The starting design was an 80-residue minibinder against the ribosomal-protein-S18p-alanine acetyltransferase of Hyphomicrobiales. Nothing described here was made or assayed; structures and outcomes alike were computed.

Target sequence: MIFDRLWRPPSDAHVIPLRPDHARAMAALHAEAFARPWSAADLEAMTIDPMIVGDGLFLGRDRQPSGFALSRAVLDEAEILTVVIARRHHGKGFGKTLLAAHLGRVMARGVTDIFLEVEEGNRPAIALYEAFDFLHTGRRESYYVKTDGRRVAAQLMRRSSS

Starting binder: MSKKLSDEEKIDFLRELKKIVEKRLAELGLSPVLISINSEQEPFQVIFVDAKTLKINALSVKGKNLEEIAEEIIETKSKQ

The two are predicted to dock like this:
């Protein structure tokens, strides 16, 4: 890792489970980060889905999240579906704060193996996952063809606990 | 048994616990931790992550006050 090895968790940032009334803020955050954003309706449904672990990053006493993470947990495995931090809050350790708390909740369900797919070239996300002992396990070349003909490779990453 | 905490109650609990733990870790010269809660279970858990090692720990709050929870976090850090 090329970043500071000592992360100092921000004192006025809190990670709290997502609720349905966070869905509009989640949709806005997702749209800021992704070309194909998820709808507020779909995000709302995820917040009440028993297989979904959903956590929001809240600053100060804000009632709406400034970041969020969603994972699908089934038996002893989970997939991280998305991790988003508001762009204005990048570079302040909030990704580590959110992911640290989120992984703790996922693991509390008895999950021992966590996996994800991340776009090749998303260096900040890959570095974040590597900091939490996610390892590269594969690569999917050109498995997604966008409407403009571009092909996007995915990095596959996995974290196993013992 | 344990009741779901409101968002405000969760923030207040975490803020107070962070104050105690941050002060005591600093007095001992130990690296800080991230503290969060998992309220999906009864009793709910406190989750804490070592900022230096990124090791994730959980502890139950059943039958414990705030000071006892803080001390358990400190003891766990001290043994690592």
């Amino acid at each position: 890792m090329i970043f500071d090895r000592l992360w100092r968790p921000p004192s006025d940032a809190h990670v709290i489970p997502l609720r349905p009334d966070h869905a509009r803020a989640m949709a806005a955050l997702h749209a800021e980060a992704f070309a194909r954003p998820w709808s507020a309706a779909d995000l709302e449904a995820m917040t009440i889905d028993p297989m979904i672990v959903g956590d929001g990053l809240f600053l100060g006493r804000d009632r709406q999240p400034s970041g969020f993470a969603l994972s699908r947990a089934v038996l002893d495995e989970a997939e991280i579906l998305t991790v988003v931090i508001a762009r204005r809050h990048h570079g302040k350790g909030f990704g580590k704060t959110l992911l640290a708390a989120h992984l703790g909740r996922v693991m509390a369900r008895g999950v021992t193996d966590i996996f994800l797919e991340v776009e090749e070239g998303n260096r900040p996300a890959i570095a974040l996952y590597e900091a939490f002992d996610f390892l590269h396990t594969g690569r999917r070349e050109s498995y997604y063809v966008k409407t403009d003909g571009r092909r996007v490779a995915a990095q596959l990453m996995r974290r196993s606990s013992s | 048994m344990s009741k779901k905490l409101s968002d405000e109650e969760k923030i207040d609990f975490l803020r107070e616990l962070k104050k105690i733990v941050e002060k005591r870790l600093a007095e001992l010269g130990l690296s800080p931790v991230l503290i969060s809660i998992n309220s999906e279970q009864e009793p709910f858990q406190v989750i804490f992550v070592d900022a230096k090692t990124l090791k994730i720990n959980a502890l139950s709050v059943k039958g414990k006050n705030l000071e006892e929870i803080a001390e358990e976090i400190i003891e766990t850090k001290s043994k690592q």

The binder's first helix lay along the target's N-terminal region, with K10 and I11 against target I16 and with D7 and D12 forming salt bridges to target R19 and R61, respectively. The binder's sheet presented L34, I47, V49, L54 and I56 to a surface that included target W7, P9 and the helix carrying A100 to R105. Each mutant was made from, and compared with, the best design so far, termed the incumbent. Swaps always refer to binder residues.

## R15→S

R15, in the first helix, formed a salt bridge with target D12 but also lay near the like charge of target R61. With serine in its place, predicted binding was essentially unchanged, and the swap was not kept. S15 only grazed target H14. Losing an attraction and a repulsion together may have left the balance even.

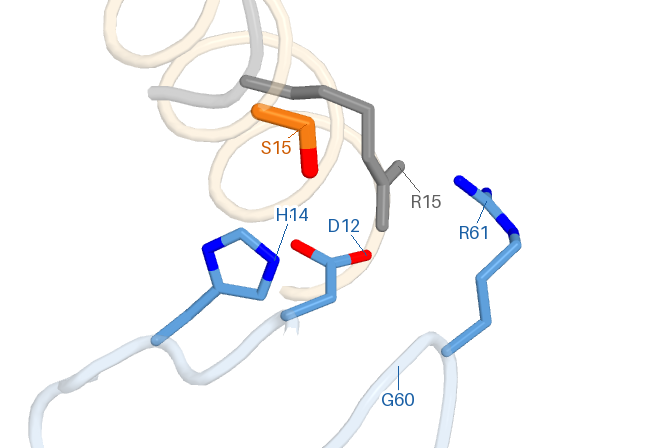
R15→S near target D12, H14, G60 and R61, with the old side chain in gray, the new one in orange and target residues in blue. Dashes in these pictures mark polar contacts in a single prediction; some don't hold up in repeat predictions, and the text doesn't count them.

## I37→S

I37, on the first strand, made only glancing contact with target R105. The serine mutant looked like a step backward in the prediction and was set aside. S37 still brushed R105, but binder E40 lost its salt bridge to target R109. Isoleucine favors strand structure, so it may have helped to position the loop carrying E40.

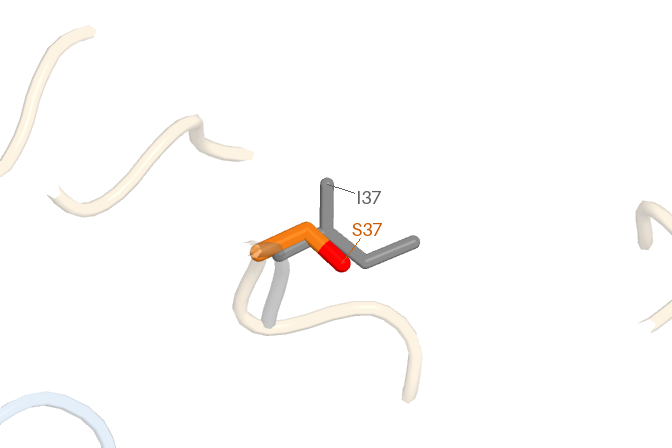
I37→S, with no target residue near enough to be drawn.

## N57→S

The next swap concerned N57, a third-strand residue without lasting contact with the target. It made no appreciable difference to modelled binding, and the incumbent stayed. S57 did not engage the target either, which probably explains the indifference.

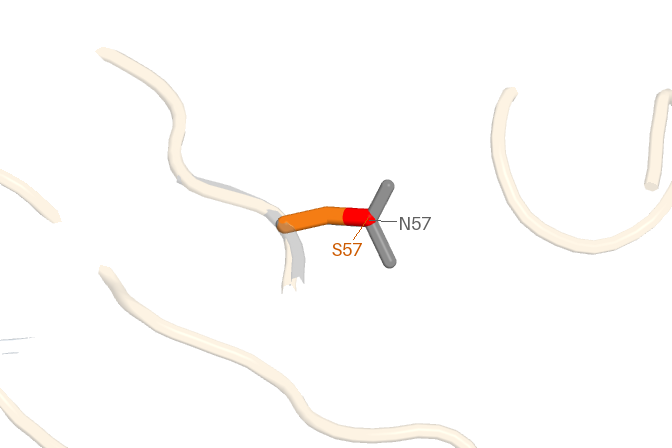
N57→S, with no target residue within drawing distance.

## N38→D

N38, on the first strand, rested against target R105 and hydrogen-bonded to it. The aspartate mutant was computed to perform on par with the incumbent and was not adopted. D38 stayed against R105, now in a salt bridge. Binder R15 gained contact with target H14, while binder I47 and L54 lost contact with target R105 and A131, respectively. The charge pair replaced an existing polar interaction and apparently added little overall.

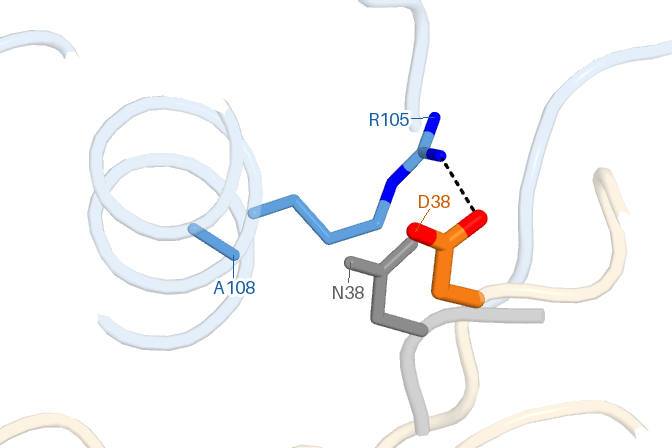
N38→D beside target R105 and A108.

## I47→R

I47, on the second strand, lay against G104 and R105 of the target helix. The arginine mutant's affinity was estimated to be far lower than the incumbent's, and it was discarded. No reliable bound arrangement emerged, so new contacts could not be assigned. Glycine leaves a shallow patch on a helix that suits a compact nonpolar partner, and a long cation probably fitted poorly there, especially beside target R105.

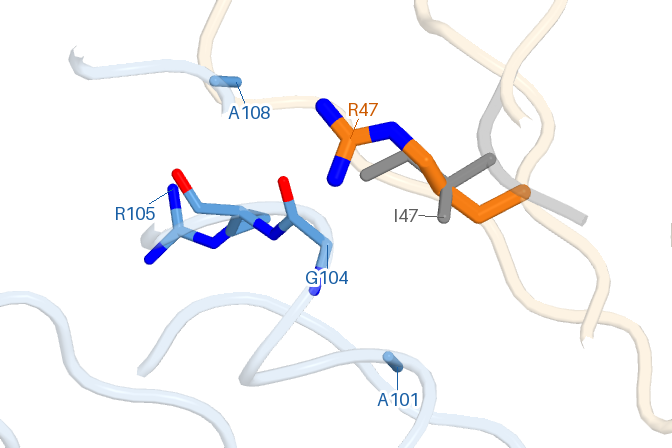
I47→R with target A101, G104, R105 and A108.

## I56→K

I56, on the third strand, made a hydrophobic contact with target L103. Lysine in this part of the interface strongly disfavored predicted binding and was rejected. The mutant could not be placed on the target with confidence. A plausible cause was the cost of burying a charge against a nonpolar patch.

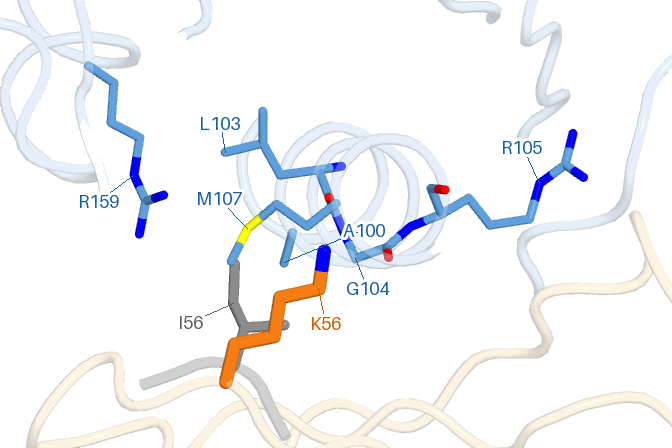
I56→K, overlaid on the earlier design's pose, with target A100, L103, G104, R105, M107 and R159.

## S36→Y

S36, on the first strand, lightly touched target V15 and A101. When the binder took on tyrosine here, the result was a large predicted loss of binding, and serine was retained. The modelling gave no dependable complex. The serine's light contact may have reflected a tight space with no room for an aromatic ring.

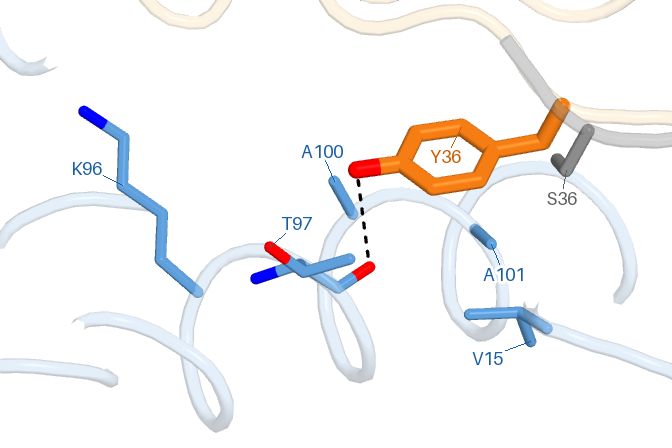
S36→Y among target V15, K96, T97, A100 and A101.

## E40→T

E40, in the loop after the first strand, formed salt bridges with target R105 and R109. The threonine mutant looked like a setback for modelled binding and was dropped. T40 held no persistent contact with the target, and binder I47 lost contact with target R105, although binder R15 settled against target H14. Threonine presumably lacked both the charge and the reach to engage the arginines.

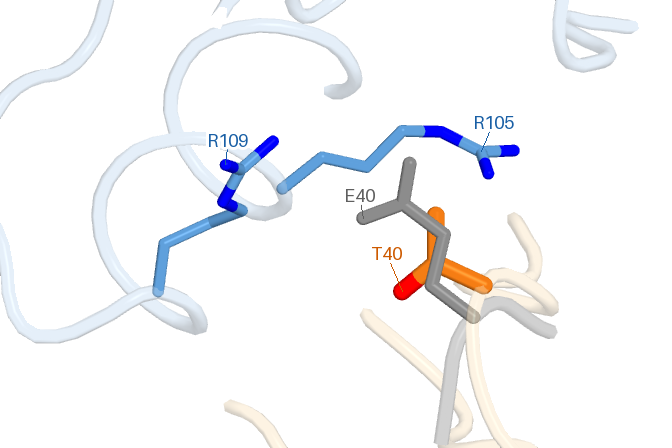
E40→T with target R105 and R109.

## L34→D

Next came L34, on the first strand, which sat against target W7, P9, T97, A100 and A101. Aspartate here helped predicted binding, and the mutant became the incumbent. D34 kept the contacts with W7 and P9, gave up those with the helix and gained no salt bridge. The contacts did not explain the improvement.

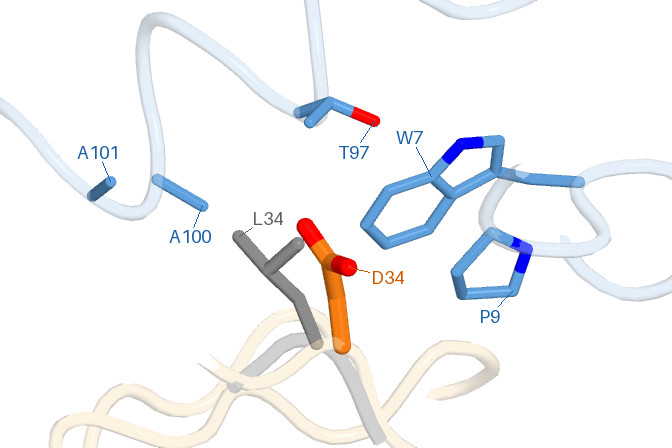
L34→D with target W7, P9, T97, A100 and A101.

## K18→Y

In the incumbent, now carrying D34, K18 of the first helix donated a hydrogen bond to the backbone of target A13. The tyrosine mutant performed far worse in the prediction and was not kept. Its position on the target remained uncertain. A rigid ring may have been unable to fit where the slender, flexible lysine reached the backbone.

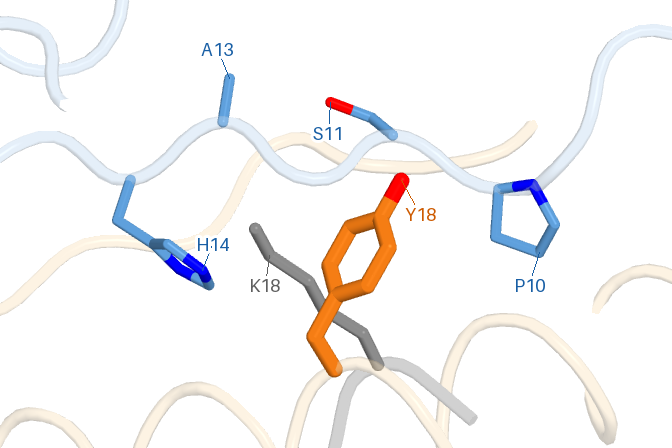
K18→Y near target P10, S11, A13 and H14.

## K18→L

The same lysine, with its bond to the target A13 backbone, was then exchanged for leucine. Estimated affinity was lower than the incumbent's, and lysine stayed. L18 made no sustained contact with the target. Its side chain cannot donate a hydrogen bond, which likely accounted for the loss, while its smaller size may explain why it cost less than tyrosine.

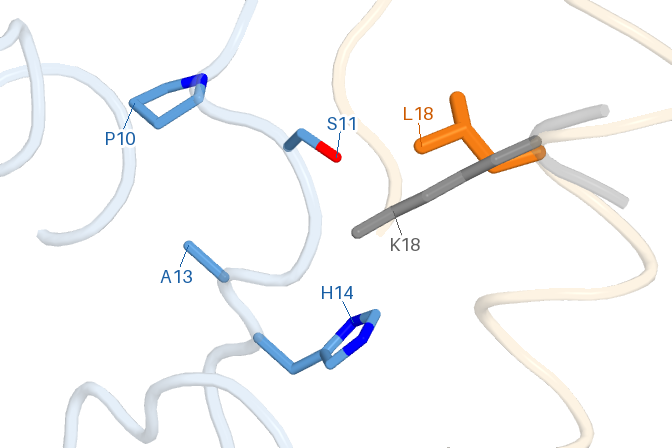
K18→L near target P10, S11, A13 and H14.

## L14→S

L14, in the first helix, only skimmed target H14. Serine at this position had a neutral influence on computed binding and was not carried forward. S14 had no steady partner on the target, suggesting that the leucine's marginal contact had contributed little.

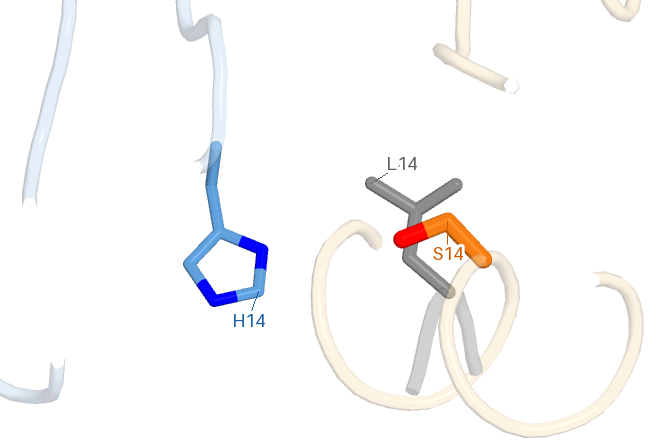
L14→S beside target H14.

## K18→W

Tryptophan replaced K18, the hydrogen-bond donor to the target A13 backbone. The result was a large loss of predicted binding, and the incumbent stood. W18 merely brushed target R8, P9 and S11, while binder D34, A51 and L54 all lost contact with target W7. Besides removing the hydrogen bond, the bulky ring may have displaced the target's N-terminal loop from the binder's sheet.

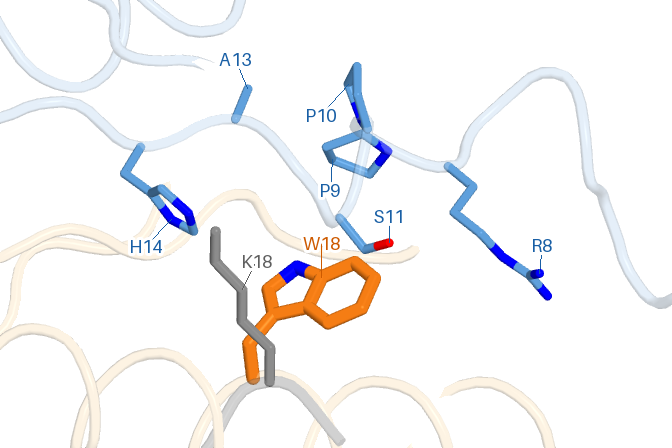
K18→W with target R8, P9, P10, S11, A13 and H14.

## R15→I

In the incumbent, R15 leaned on target H14 and remained near the positive charge of target R61, without its original salt bridge to target D12. The isoleucine mutant looked like an improvement in predicted binding and became the incumbent, retaining D34. I15 touched target H14 and R61 only lightly, but binder D12 regained its salt bridge to R61, and binder K18 its hydrogen bond to H14.

Relief of charge repulsion may have let these neighbors engage. Serine had also removed the charge without benefit, so isoleucine's nonpolar bulk may have mattered too. However, serine was tried in the starting design, where R15 still had a salt bridge to lose.

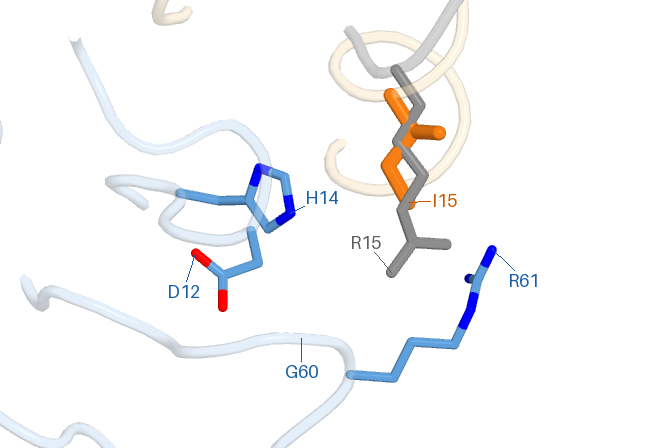
R15→I near target D12, H14, G60 and R61.

## K10→Q

K10, in the first helix, lay against target I16. Glutamine here aided modelled binding and joined D34 and I15 in a new incumbent. Q10 kept the contact with I16, and the gains appeared elsewhere: binder D7 hydrogen-bonded to target H22, binder I11 reached target F58, and binder I15 closed onto target R61. Removing a positive charge near this arginine-rich surface may have let the helix seat more closely.

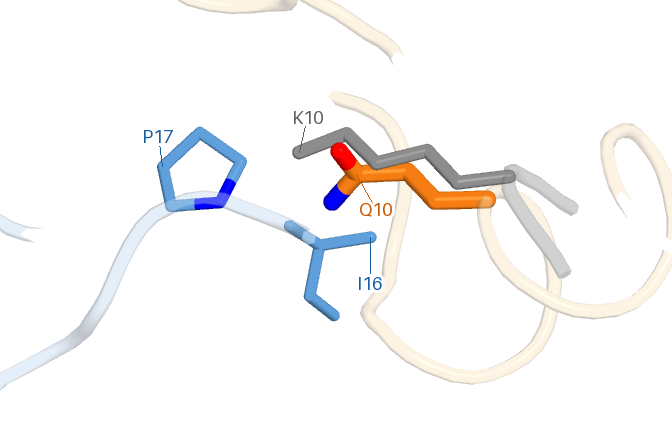
K10→Q beside target I16 and P17.

## The final design and the target's preferences

The best design combined K10→Q, R15→I and L34→D. It was predicted to bind far better than the starting design, with a confidently modelled interface.

Final binder: MSKKLSDEEQIDFLIELKKIVEKRLAELGLSPVDISINSEQEPFQVIFVDAKTLKINALSVKGKNLEEIAEEIIETKSKQ

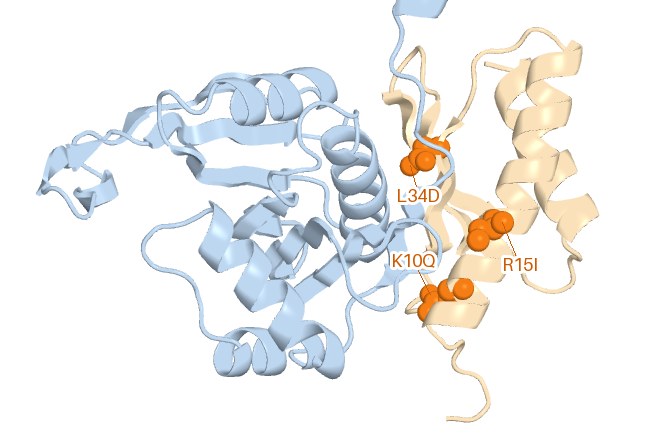
The final complex, with the target in pale blue, the binder in pale orange and the side chains changed from the start (Q10, I15 and D34) as orange spheres.

On the binder's sheet, the predictions favored nonpolar I47 against target G104 and R105, nonpolar I56 against target L103 and M107, and a small residue at 36 beside target A101. Binder V49, A51 and L54 gathered around target W7, although none was varied. Aspartate was preferred to leucine at 34 for unclear reasons. Target R105 and R109 were best met by an acidic side chain at 40, while asparagine and aspartate served about equally at 38.

On the binder's helix, the predictions favored lysine at 18 to reach the target A13 backbone, and uncharged glutamine and isoleucine at 10 and 15. These accompanied nonpolar I11 and acidic D7 and D12, the acids pairing with target R19 and R61. The predictions argued most strongly against positive charge at 47 or 56 and aromatic bulk at 18 or 36, and also against leucine at 18, serine at 37 and threonine at 40.